Mutations in an antibody Fv directed at FliT

The target was the flagellar protein FliT from Dickeya chrysanthemi. The site comprised a helical surface and an adjoining loop.

Target sequence: MENLSPLLIEYQGLLKLIRNIKAMALNGLWDDVVEQEIVYIQSIERISQINVPANIPSTVQLQFRQLLQDILDTESQVKELLQNRMQELAVLIQQSQNQKSINNTYAEFSDDILPGKPQP

Starting Fv: VH: QVQLVQSGAEVKKPGASVKVSCKASGYTFIPSAINWVRQAPRQGLEWMGMISTFDGSTRYAQKFKDRVTMTRDTSTSTVYMELSSLRSEDTAVYYCARMIMFGGSPLNISYWGQGTLVTVSS VL: DIVMTQTPLSLSVTPGQPASISCRSSESLLYSGSLHQLYWYLHKPGQPPQLLIYLGSYRHSGVPDRFSGSGSGTDFTLKISRVEAEDVGVYYCMQGLQYPFTFGGGTKVEIK

Here is the predicted structure of the unmutated complex.
């Protein structure tokens, strides 16, 4: 039986990484989220290249499947947090555009009727 | 390192079916899928569909939906692509390729089989 | 379906000189954060396609550092800083954001 401890450590590392990303997202640390997402993706690519031997014990298979399930659940939670952030930014962009329209209208009035600002 | 080995070249008549196999040399717990991509003579690459090696679910390009079936045999780490009602325009090299996923979405499609030439002629 | 448009259709490059290939998508390929579902492949005759760049800008393991991917939204570029004889082939971009996955039409790179 090949030693599976290095592979187990790799999967435990993935879980730690994605849990840290979740914590950063919950705390609004979006720059850190982006940086760590890169590390996470590169870790998945590296680990995916490691073949799992056929005929590993069922108790070891269960251990890996439980780790994988926790990873997938956490990935899903992070995806939701990121989608909510993207939606929040879209709203803020729209509000900024609306404020520009209002300011343009006010500047037009100031030039013609209410010169509250110095003319350019 | 993962290797994908495909079945050999096939010559078919119009109206027949072809079934191409793709055997993986290894297994990963990371969610993955086998994609099928073809290239007809003097044309580009065309995605046909995929089958998850995690849960067996399939997704087919609309163009092939009525004619393609993808299956797997987990005991042999082999996936199959069957294309029915063959026409001369189905003459192509057919590739299988392993996709790794994260968050339910593609990360990359990096390991490709050697390709299987399917020739459809009367 | 997302349409992928590559330019140019072909390039003839002096060895050691840079090359640049453009790929435009009909829709934004932004997936999450700064990640884009955009991939670059090199296809040499008689060989399977080789992945060069994944998720917009990440080099696949074993790909020389003379290859780089950049871009965002709908516009993407593959750059080869110094073209070598082994780089000859047809380059394809691919999107992985929506099914069906779709490829660009290809860019043939030759040595002059």
């Amino acid at each position: 039986m090949e030693n599976l401890s290095p592979l187990l450590i790799e999967y435990q590392g993935l879980l730690k990484l994605i849990r840290n990303i979740k914590a950063m997202a919950l705390n609004g640390l979006w720059d850190d989220v982006v940086e760590q997402e890169i590390v996470y993706i590169q870790s998945i690519e590296r680990i995916s290249q490691i073949n799992v031997p056929a005929n590993i014990p069922s108790t070891v298979q269960l251990q890996f499947r439980q780790l994988l399930q926790d990873i997938l659940d956490t990935e899903s939670q992070v995806k939701e947090l990121l989608q909510n952030r993207m939606q929040e930014l879209a709203v803020l962009i729209q509000q900024s555009q609306n404020q520009k329209s209002i300011n343009n209208t006010y500047a037009e009035f100031s030039d013609d009727i209410l010169p509250g600002k110095p003319q350019p | 390192q993962v290797q994908l080995v495909q079945s050999g070249a096939e010559v078919k008549k119009p109206g027949a079916s072809v079934k191409v196999s793709c055997k993986a040399s290894g297994y990963t717990f990371i969610p993955s899928a086998i994609n099928w991509v073809r290239q007809a003579p003097r044309q580009g690459l065309e995605w046909m569909g995929m089958i998850s090696t995690f849960d067996g679910s399939t997704r087919y390009a609309q163009k092939f939906k009525d004619r393609v079936t993808m299956t797997r045999d987990t005991s042999t780490s082999t996936v199959y692509m069957e294309l029915s009602s063959l026409r001369s325009e189905d003459t192509a090299v057919y590739y299988c390729a392993r996709m790794i996923m994260f968050g339910g979405s593609p990360l990359n499609i990096s390991y490709w089989g050697q390709g299987t030439l399917v020739t459809v002629s009367s | 379906d997302i349409v992928m448009t590559q330019t140019p259709l072909s390039l003839s490059v002096t060895p050691g000189q840079p090359a640049s290939i453009s790929c435009r998508s009909s829709e934004s390929l932004l997936y999450s954060g700064s990640l884009h579902q955009l991939y670059w492949y090199l296809h040499k005759p008689g060989q399977p396609p080789q992945l060069l760049i994944y998720l917009g800008s990440y080099r696949h393991s074993g790909v020389p550092d003379r290859f780089s991917g950049s871009g965002s939204g709908t516009d993407f570029t593959l750059k080869i800083s110094r073209v070598e004889a082994e780089d000859v082939g047809v380059y394809y971009c691919m999107q992985g954001l929506q099914y069906p996955f779709t490829f660009g039409g290809g860019t043939k790179v030759e040595i002059k």

All structures and outcomes were computed predictions, with nothing measured in the laboratory. Numbering is sequential along each chain and follows no antibody scheme. Binder residues are marked heavy or light; all others belong to FliT. The parent sequence was the best design at each point.

Trial 1. Heavy T28N/L107I replaced a threonine that grazed FliT Tyr11, Ser48 and Val52 and a leucine lying against Ile41 and Ile44. The mutations left predicted affinity about unchanged and were not kept. Heavy Asn28 hydrogen-bonded to the Ser48 backbone, while heavy Ile107 met the same two isoleucines, probably a near-equivalent aliphatic exchange.

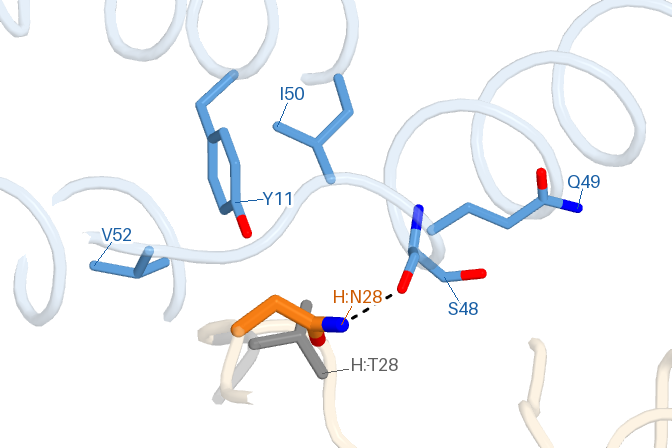
Heavy T28N, with the old side chain gray, the new one orange, and FliT residues including Tyr11, Ser48 and Val52 blue. Only one of the repeated predictions is pictured each time, with dashes for its possible hydrogen bonds; the text counts only contacts that most of the models share.

Trial 2. Heavy T28N/I30L/P31S altered that threonine, an isoleucine against Tyr11 and Ser48, and a proline against Leu68 and Leu72. Given these mutations, the Fv was expected to bind worse, and the parent sequence stood. The pose shifted: heavy Asn28 hydrogen-bonded to Tyr11, heavy Leu30 met Arg65, and heavy Tyr27 lost Val52. Displacement of CDR-H1 may have been responsible.

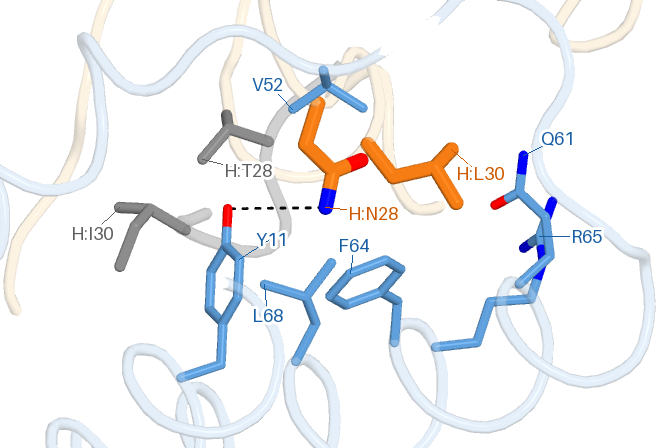
Heavy T28N/I30L near FliT Tyr11, Val52 and Arg65, with the old binder overlaid on the new pose.

Trial 3. Heavy R98Q/M101E and light Y54H replaced an arginine hydrogen-bonded to the Ser48 backbone, a methionine without stable contacts, and a tyrosine hydrogen-bonded to Glu45. The set was neutral for modelled binding and was not retained. The new residues made little or no contact, suggesting that both bonds were dispensable or offset by contacts gained elsewhere.

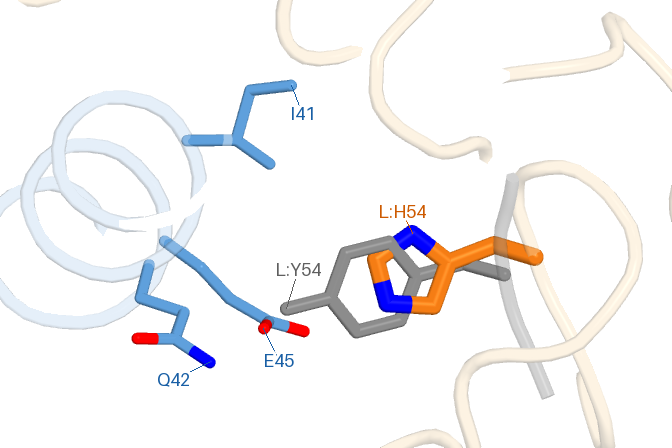
Light Y54H beside FliT Ile41, Gln42 and Glu45.

Trial 4. Heavy I30L/N108G and light L35Y changed the isoleucine on Tyr11 and Ser48, an asparagine hydrogen-bonded to Glu45, and a leucine covering Glu37 and Ile41. Predicted binding deteriorated, and the set was dropped. In a shifted pose, heavy Leu30 met Ile47 and Ser48, heavy Gly108 had no lasting contact, and light Tyr35 reached Val34 and Ile38. Lost contacts around Ile41 and Glu45 possibly contributed.

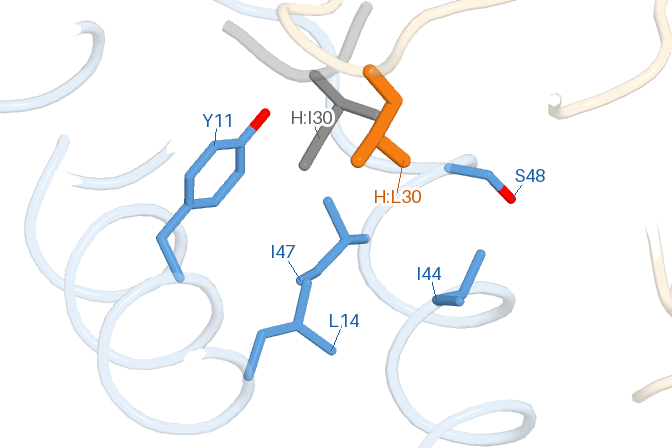
Heavy I30L among FliT Tyr11, Ile47 and Ser48.

Trial 5. Heavy T28Y/F102W and light Y58H replaced the threonine near Ser48, a phenylalanine skimming Glu37, Ile41, Ile44 and Glu75, and a tyrosine on Ile38. They lowered computed affinity and were discarded. Heavy Trp102 lay against Glu37, Tyr40, Ile44 and Glu75, and light His58 retained Ile38, but heavy Tyr28 found no stable partner. Hydrogen bonds lost elsewhere, to Tyr11 and Glu45, perhaps outweighed the added packing.

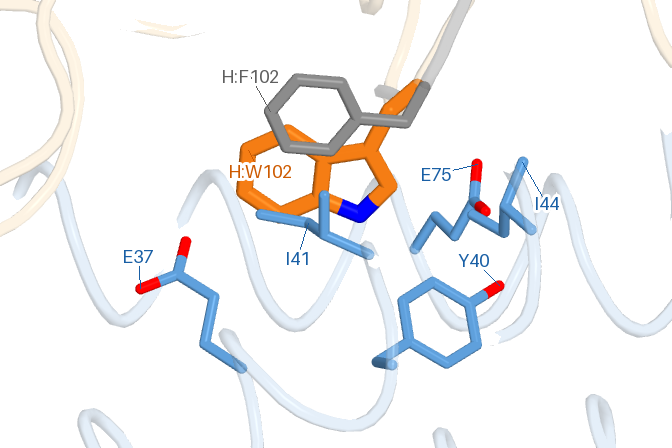
Heavy F102W with FliT Glu37, Tyr40, Ile44 and Glu75.

Trial 6. Heavy S105D and light H36Y/H60Y changed a serine just reaching Lys79, a histidine without stable contacts, and a histidine hydrogen-bonded to Glu45. With these mutations, the Fv was predicted to bind better and became the parent sequence. Heavy Asp105 formed a salt bridge with Lys79, light Tyr60 rested against Glu45, and light Tyr36 remained unengaged. Charge pairing plausibly helped, although no mutation was tested alone.

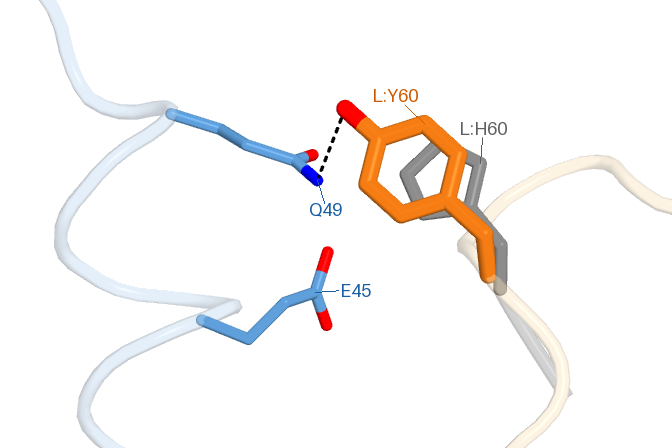
Light H60Y beside FliT Glu45 and Gln49.

Trial 7. Heavy R98T/G103R/D105W replaced the arginine that had bonded to Ser48, a glycine whose backbone bonded to Glu75 and Lys79, and the aspartate paired with Lys79. This was a setback for modelled binding and was not kept. Heavy Arg103 preserved the backbone bonds and paired with Glu37, but heavy Trp105 only brushed Lys79. Losing the Lys79 salt bridge and light-chain contacts with Glu37 may have cost more.

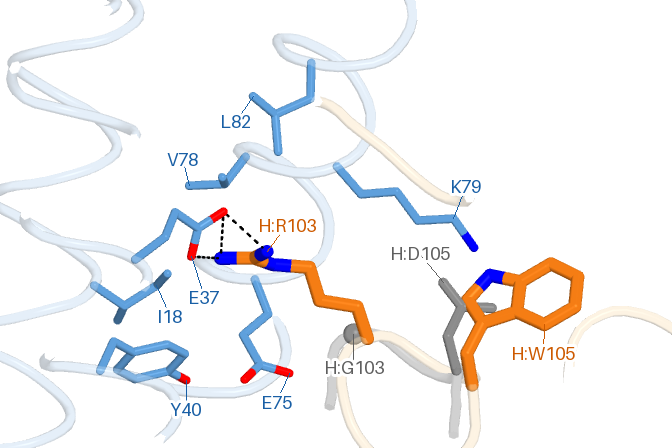
Heavy G103R/D105W with FliT Glu37, Glu75 and Lys79.

Trial 8. Heavy I100H/M101W/Y111Q altered an isoleucine against Ser48 and residues marginally touching Ile44 and Gln49. Computed binding weakened, leaving the parent sequence in place. Heavy His100 contacted Ile44 and hydrogen-bonded to Ser48, while the other two remained peripheral. Neighbouring CDR-H3 contacts with Ile41, Ile44 and Lys79 disappeared, suggesting a less well seated loop.

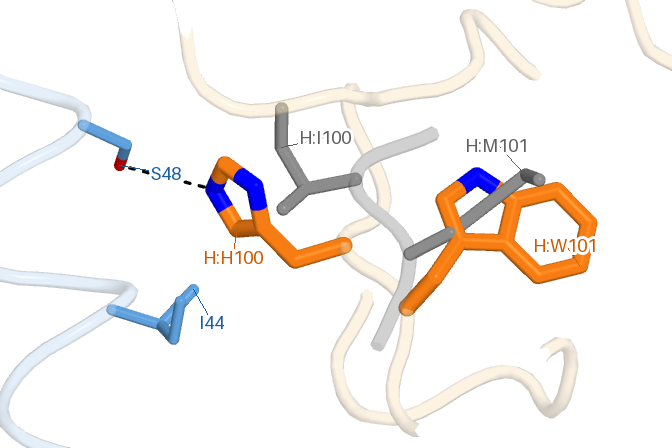
Heavy I100H/M101W near FliT Ile44 and Ser48.

Trial 9. Heavy L107Y and light S32W/L35N replaced the leucine on Ile41 and Ile44, a serine hydrogen-bonded to Glu37, and the leucine on Glu37 and Ile41. They sharply lowered predicted affinity and were discarded. Heavy Tyr107 kept both isoleucine contacts, light Trp32 met Glu37 and Leu82, and light Asn35 bonded to Glu37 but left Ile41. Added bulk and polarity may have disturbed the fit around this hydrophobic patch.

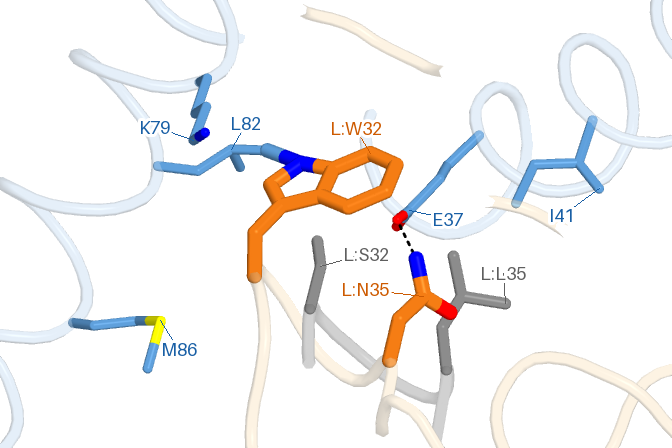
Light S32W/L35N with FliT Glu37, Ile41 and Leu82.

Trial 10. Heavy F102K/N108H and light Y31W changed a phenylalanine now against Ile41, an asparagine now grazing Glu45, and a tyrosine near Lys79 and Met86. So mutated, the Fv was expected to bind far worse and was set aside. Heavy Lys102 paired with Glu37, heavy His108 bonded to Glu45, and light Trp31 met Ile41. These gains did not explain the result, though CDR-H1 lost packing against Tyr11, Ser48 and Ile56.

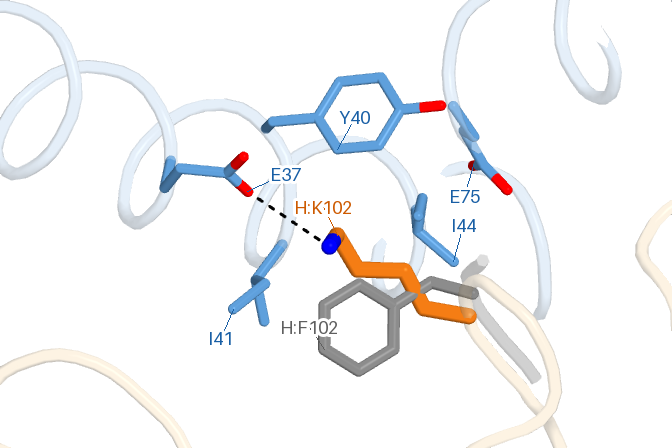
Heavy F102K with FliT Glu37, Tyr40, Ile41 and Ile44.

Trial 11. Heavy I30M and light L35Y/Y60S replaced the isoleucine now among Tyr11, Ile44, Ile47 and Ser48, the leucine on Glu37 and Ile41, and the tyrosine on Glu45. The set was unfavourable for predicted binding and was dropped. Heavy Met30 reached Leu14, light Tyr35 bonded to Glu37 as light Ser32 released it, and light Ser60 scarcely reached Glu45. Removing the ring over Glu45 was one possible cost.

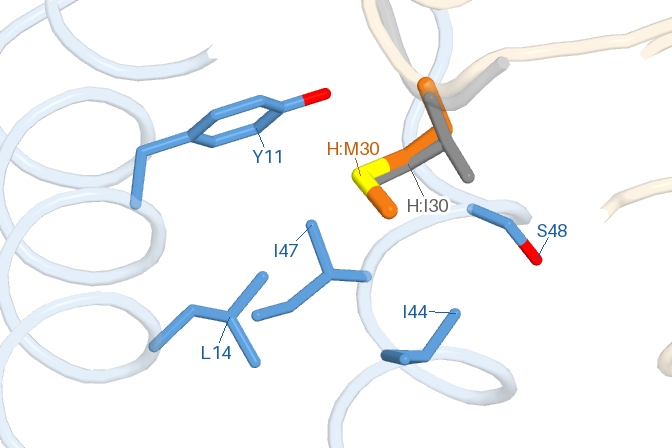
Heavy I30M among FliT Tyr11, Leu14, Ile44 and Ser48.

Trial 12. Heavy T28N/I30L and light Y31G altered the threonine near Ser48, the same isoleucine, and the tyrosine near Lys79 and Met86. Modelled binding declined, and the parent sequence stood. Heavy Asn28 bonded to the Ser48 backbone, heavy Leu30 contacted Tyr11, Ile47 and Ser48, and light Gly31 grazed Met86. Light Ser32 lost its Glu37 bond, perhaps because glycine loosened CDR-L1.

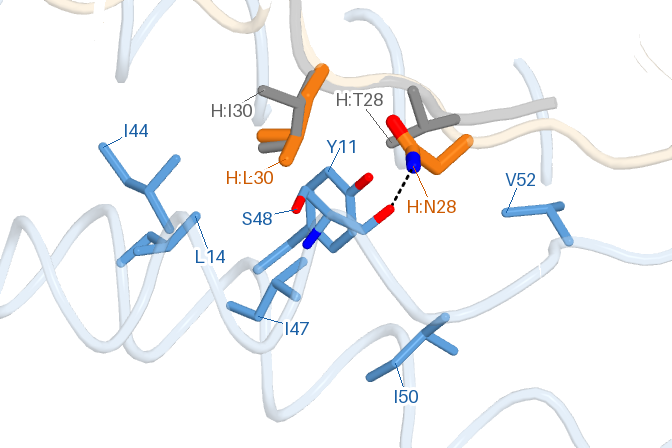
Heavy T28N/I30L near FliT Tyr11, Ile47 and Ser48.

Trial 13. Heavy P31A and light L35Y replaced the proline on Leu68 and Leu72 and the leucine on Glu37 and Ile41. The pair greatly reduced computed affinity and was not kept. Heavy Ala31 made only glancing contacts, light Tyr35 retained Ile41 alone, and the Glu37 hydrogen bond passed from light Ser32 to light Ser34. Earlier losses involving light Leu35 suggested a poor fit for tyrosine, without isolating it.

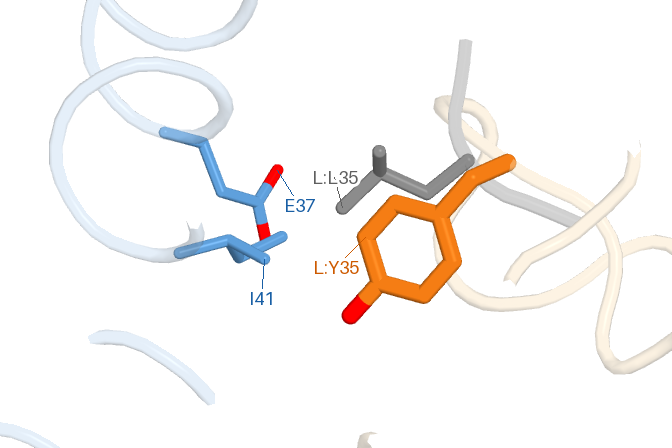
Light L35Y beside FliT Glu37 and Ile41.

Trial 14. Heavy M101L and light Y60F changed a methionine grazing Ile44 and the tyrosine on Glu45. Given this pair, the Fv was predicted to bind slightly better and became the parent sequence. Both new residues kept the old contacts, and light Tyr58 gained Ile41. The hydroxyl of light Tyr60 thus appeared unnecessary, although the source of the small gain was unclear.

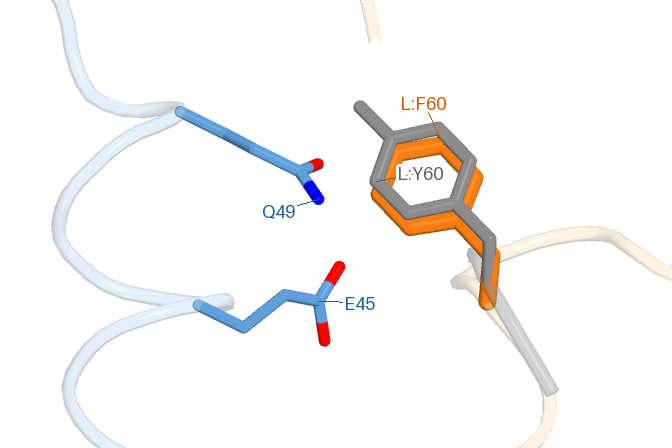
Light Y60F beside FliT Glu45 and Gln49.

Trial 15. Heavy I30L/P31A/G103L replaced the isoleucine on Tyr11, Ile47 and Ser48, the proline on Leu72, and the glycine bonded to Glu75 and Lys79. The set was an improvement for predicted binding and was carried forward. Heavy Leu30 added Ile44, heavy Ala31 touched little, and heavy Leu103 kept the backbone bonds while packing against Glu75 and Val78. That added nonpolar contact was a plausible cause, since the other two mutations had previously appeared only in poorer designs, but it was not tested separately.

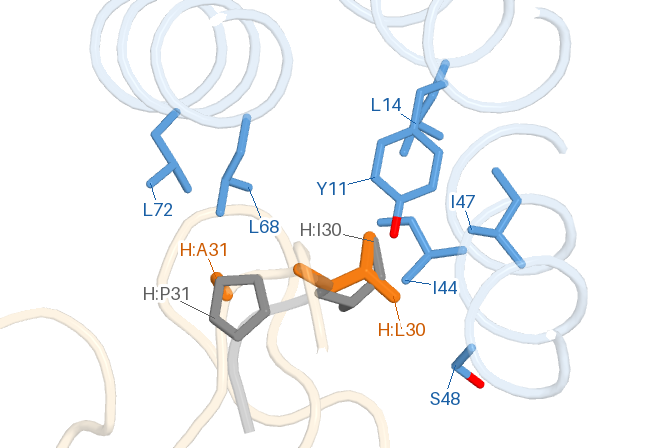
Heavy I30L/P31A with FliT Tyr11, Ile44, Leu68 and Leu72.

The best design came from trial 15 and carried heavy I30L/P31A/M101L/G103L/S105D and light H36Y/H60F. It was predicted to bind far better than the starting Fv, with a confidently modelled interface.

Final Fv: VH: QVQLVQSGAEVKKPGASVKVSCKASGYTFLASAINWVRQAPRQGLEWMGMISTFDGSTRYAQKFKDRVTMTRDTSTSTVYMELSSLRSEDTAVYYCARMILFLGDPLNISYWGQGTLVTVSS VL: DIVMTQTPLSLSVTPGQPASISCRSSESLLYSGSLYQLYWYLHKPGQPPQLLIYLGSYRFSGVPDRFSGSGSGTDFTLKISRVEAEDVGVYYCMQGLQYPFTFGGGTKVEIK

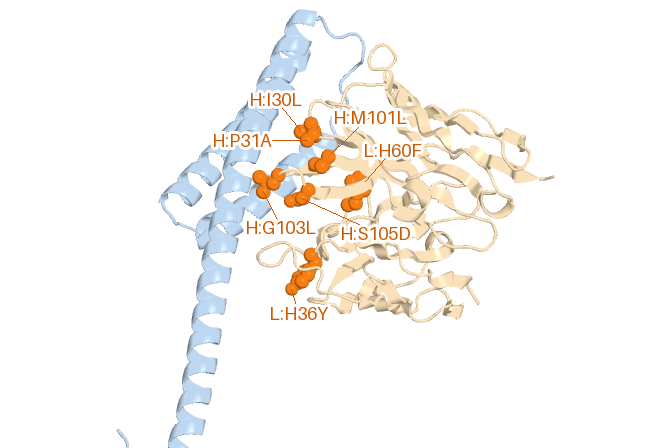
The final complex, with FliT pale blue, the Fv pale orange, and side chains differing from the start as orange spheres.

Overall, the predictions favoured hydrophobic packing with polar contacts at its edges. In CDR-H1, aromatic heavy Tyr27 and heavy Phe29 covered the Val52 loop, the latter also reaching Tyr11 and Phe64, while aliphatic heavy Leu30 sat among Tyr11, Ile44 and Ile47. Ile41 was surrounded by nonpolar heavy Phe102, heavy Leu107, light Leu35 and light Leu55. The favoured combination also had leucine at heavy 103 with its backbone bonds intact, an acid at heavy 105 facing Lys79, a small hydrogen-bonding residue at light 32 facing Glu37, and an aromatic ring at light 60 over Glu45. The predictions disfavoured sets that replaced light Leu35 or heavy Phe102, or that displaced CDR-H1, and new salt bridges to Glu37 did not rescue designs that lost packing elsewhere. Because mutations always came in groups, these preferences remained inferences.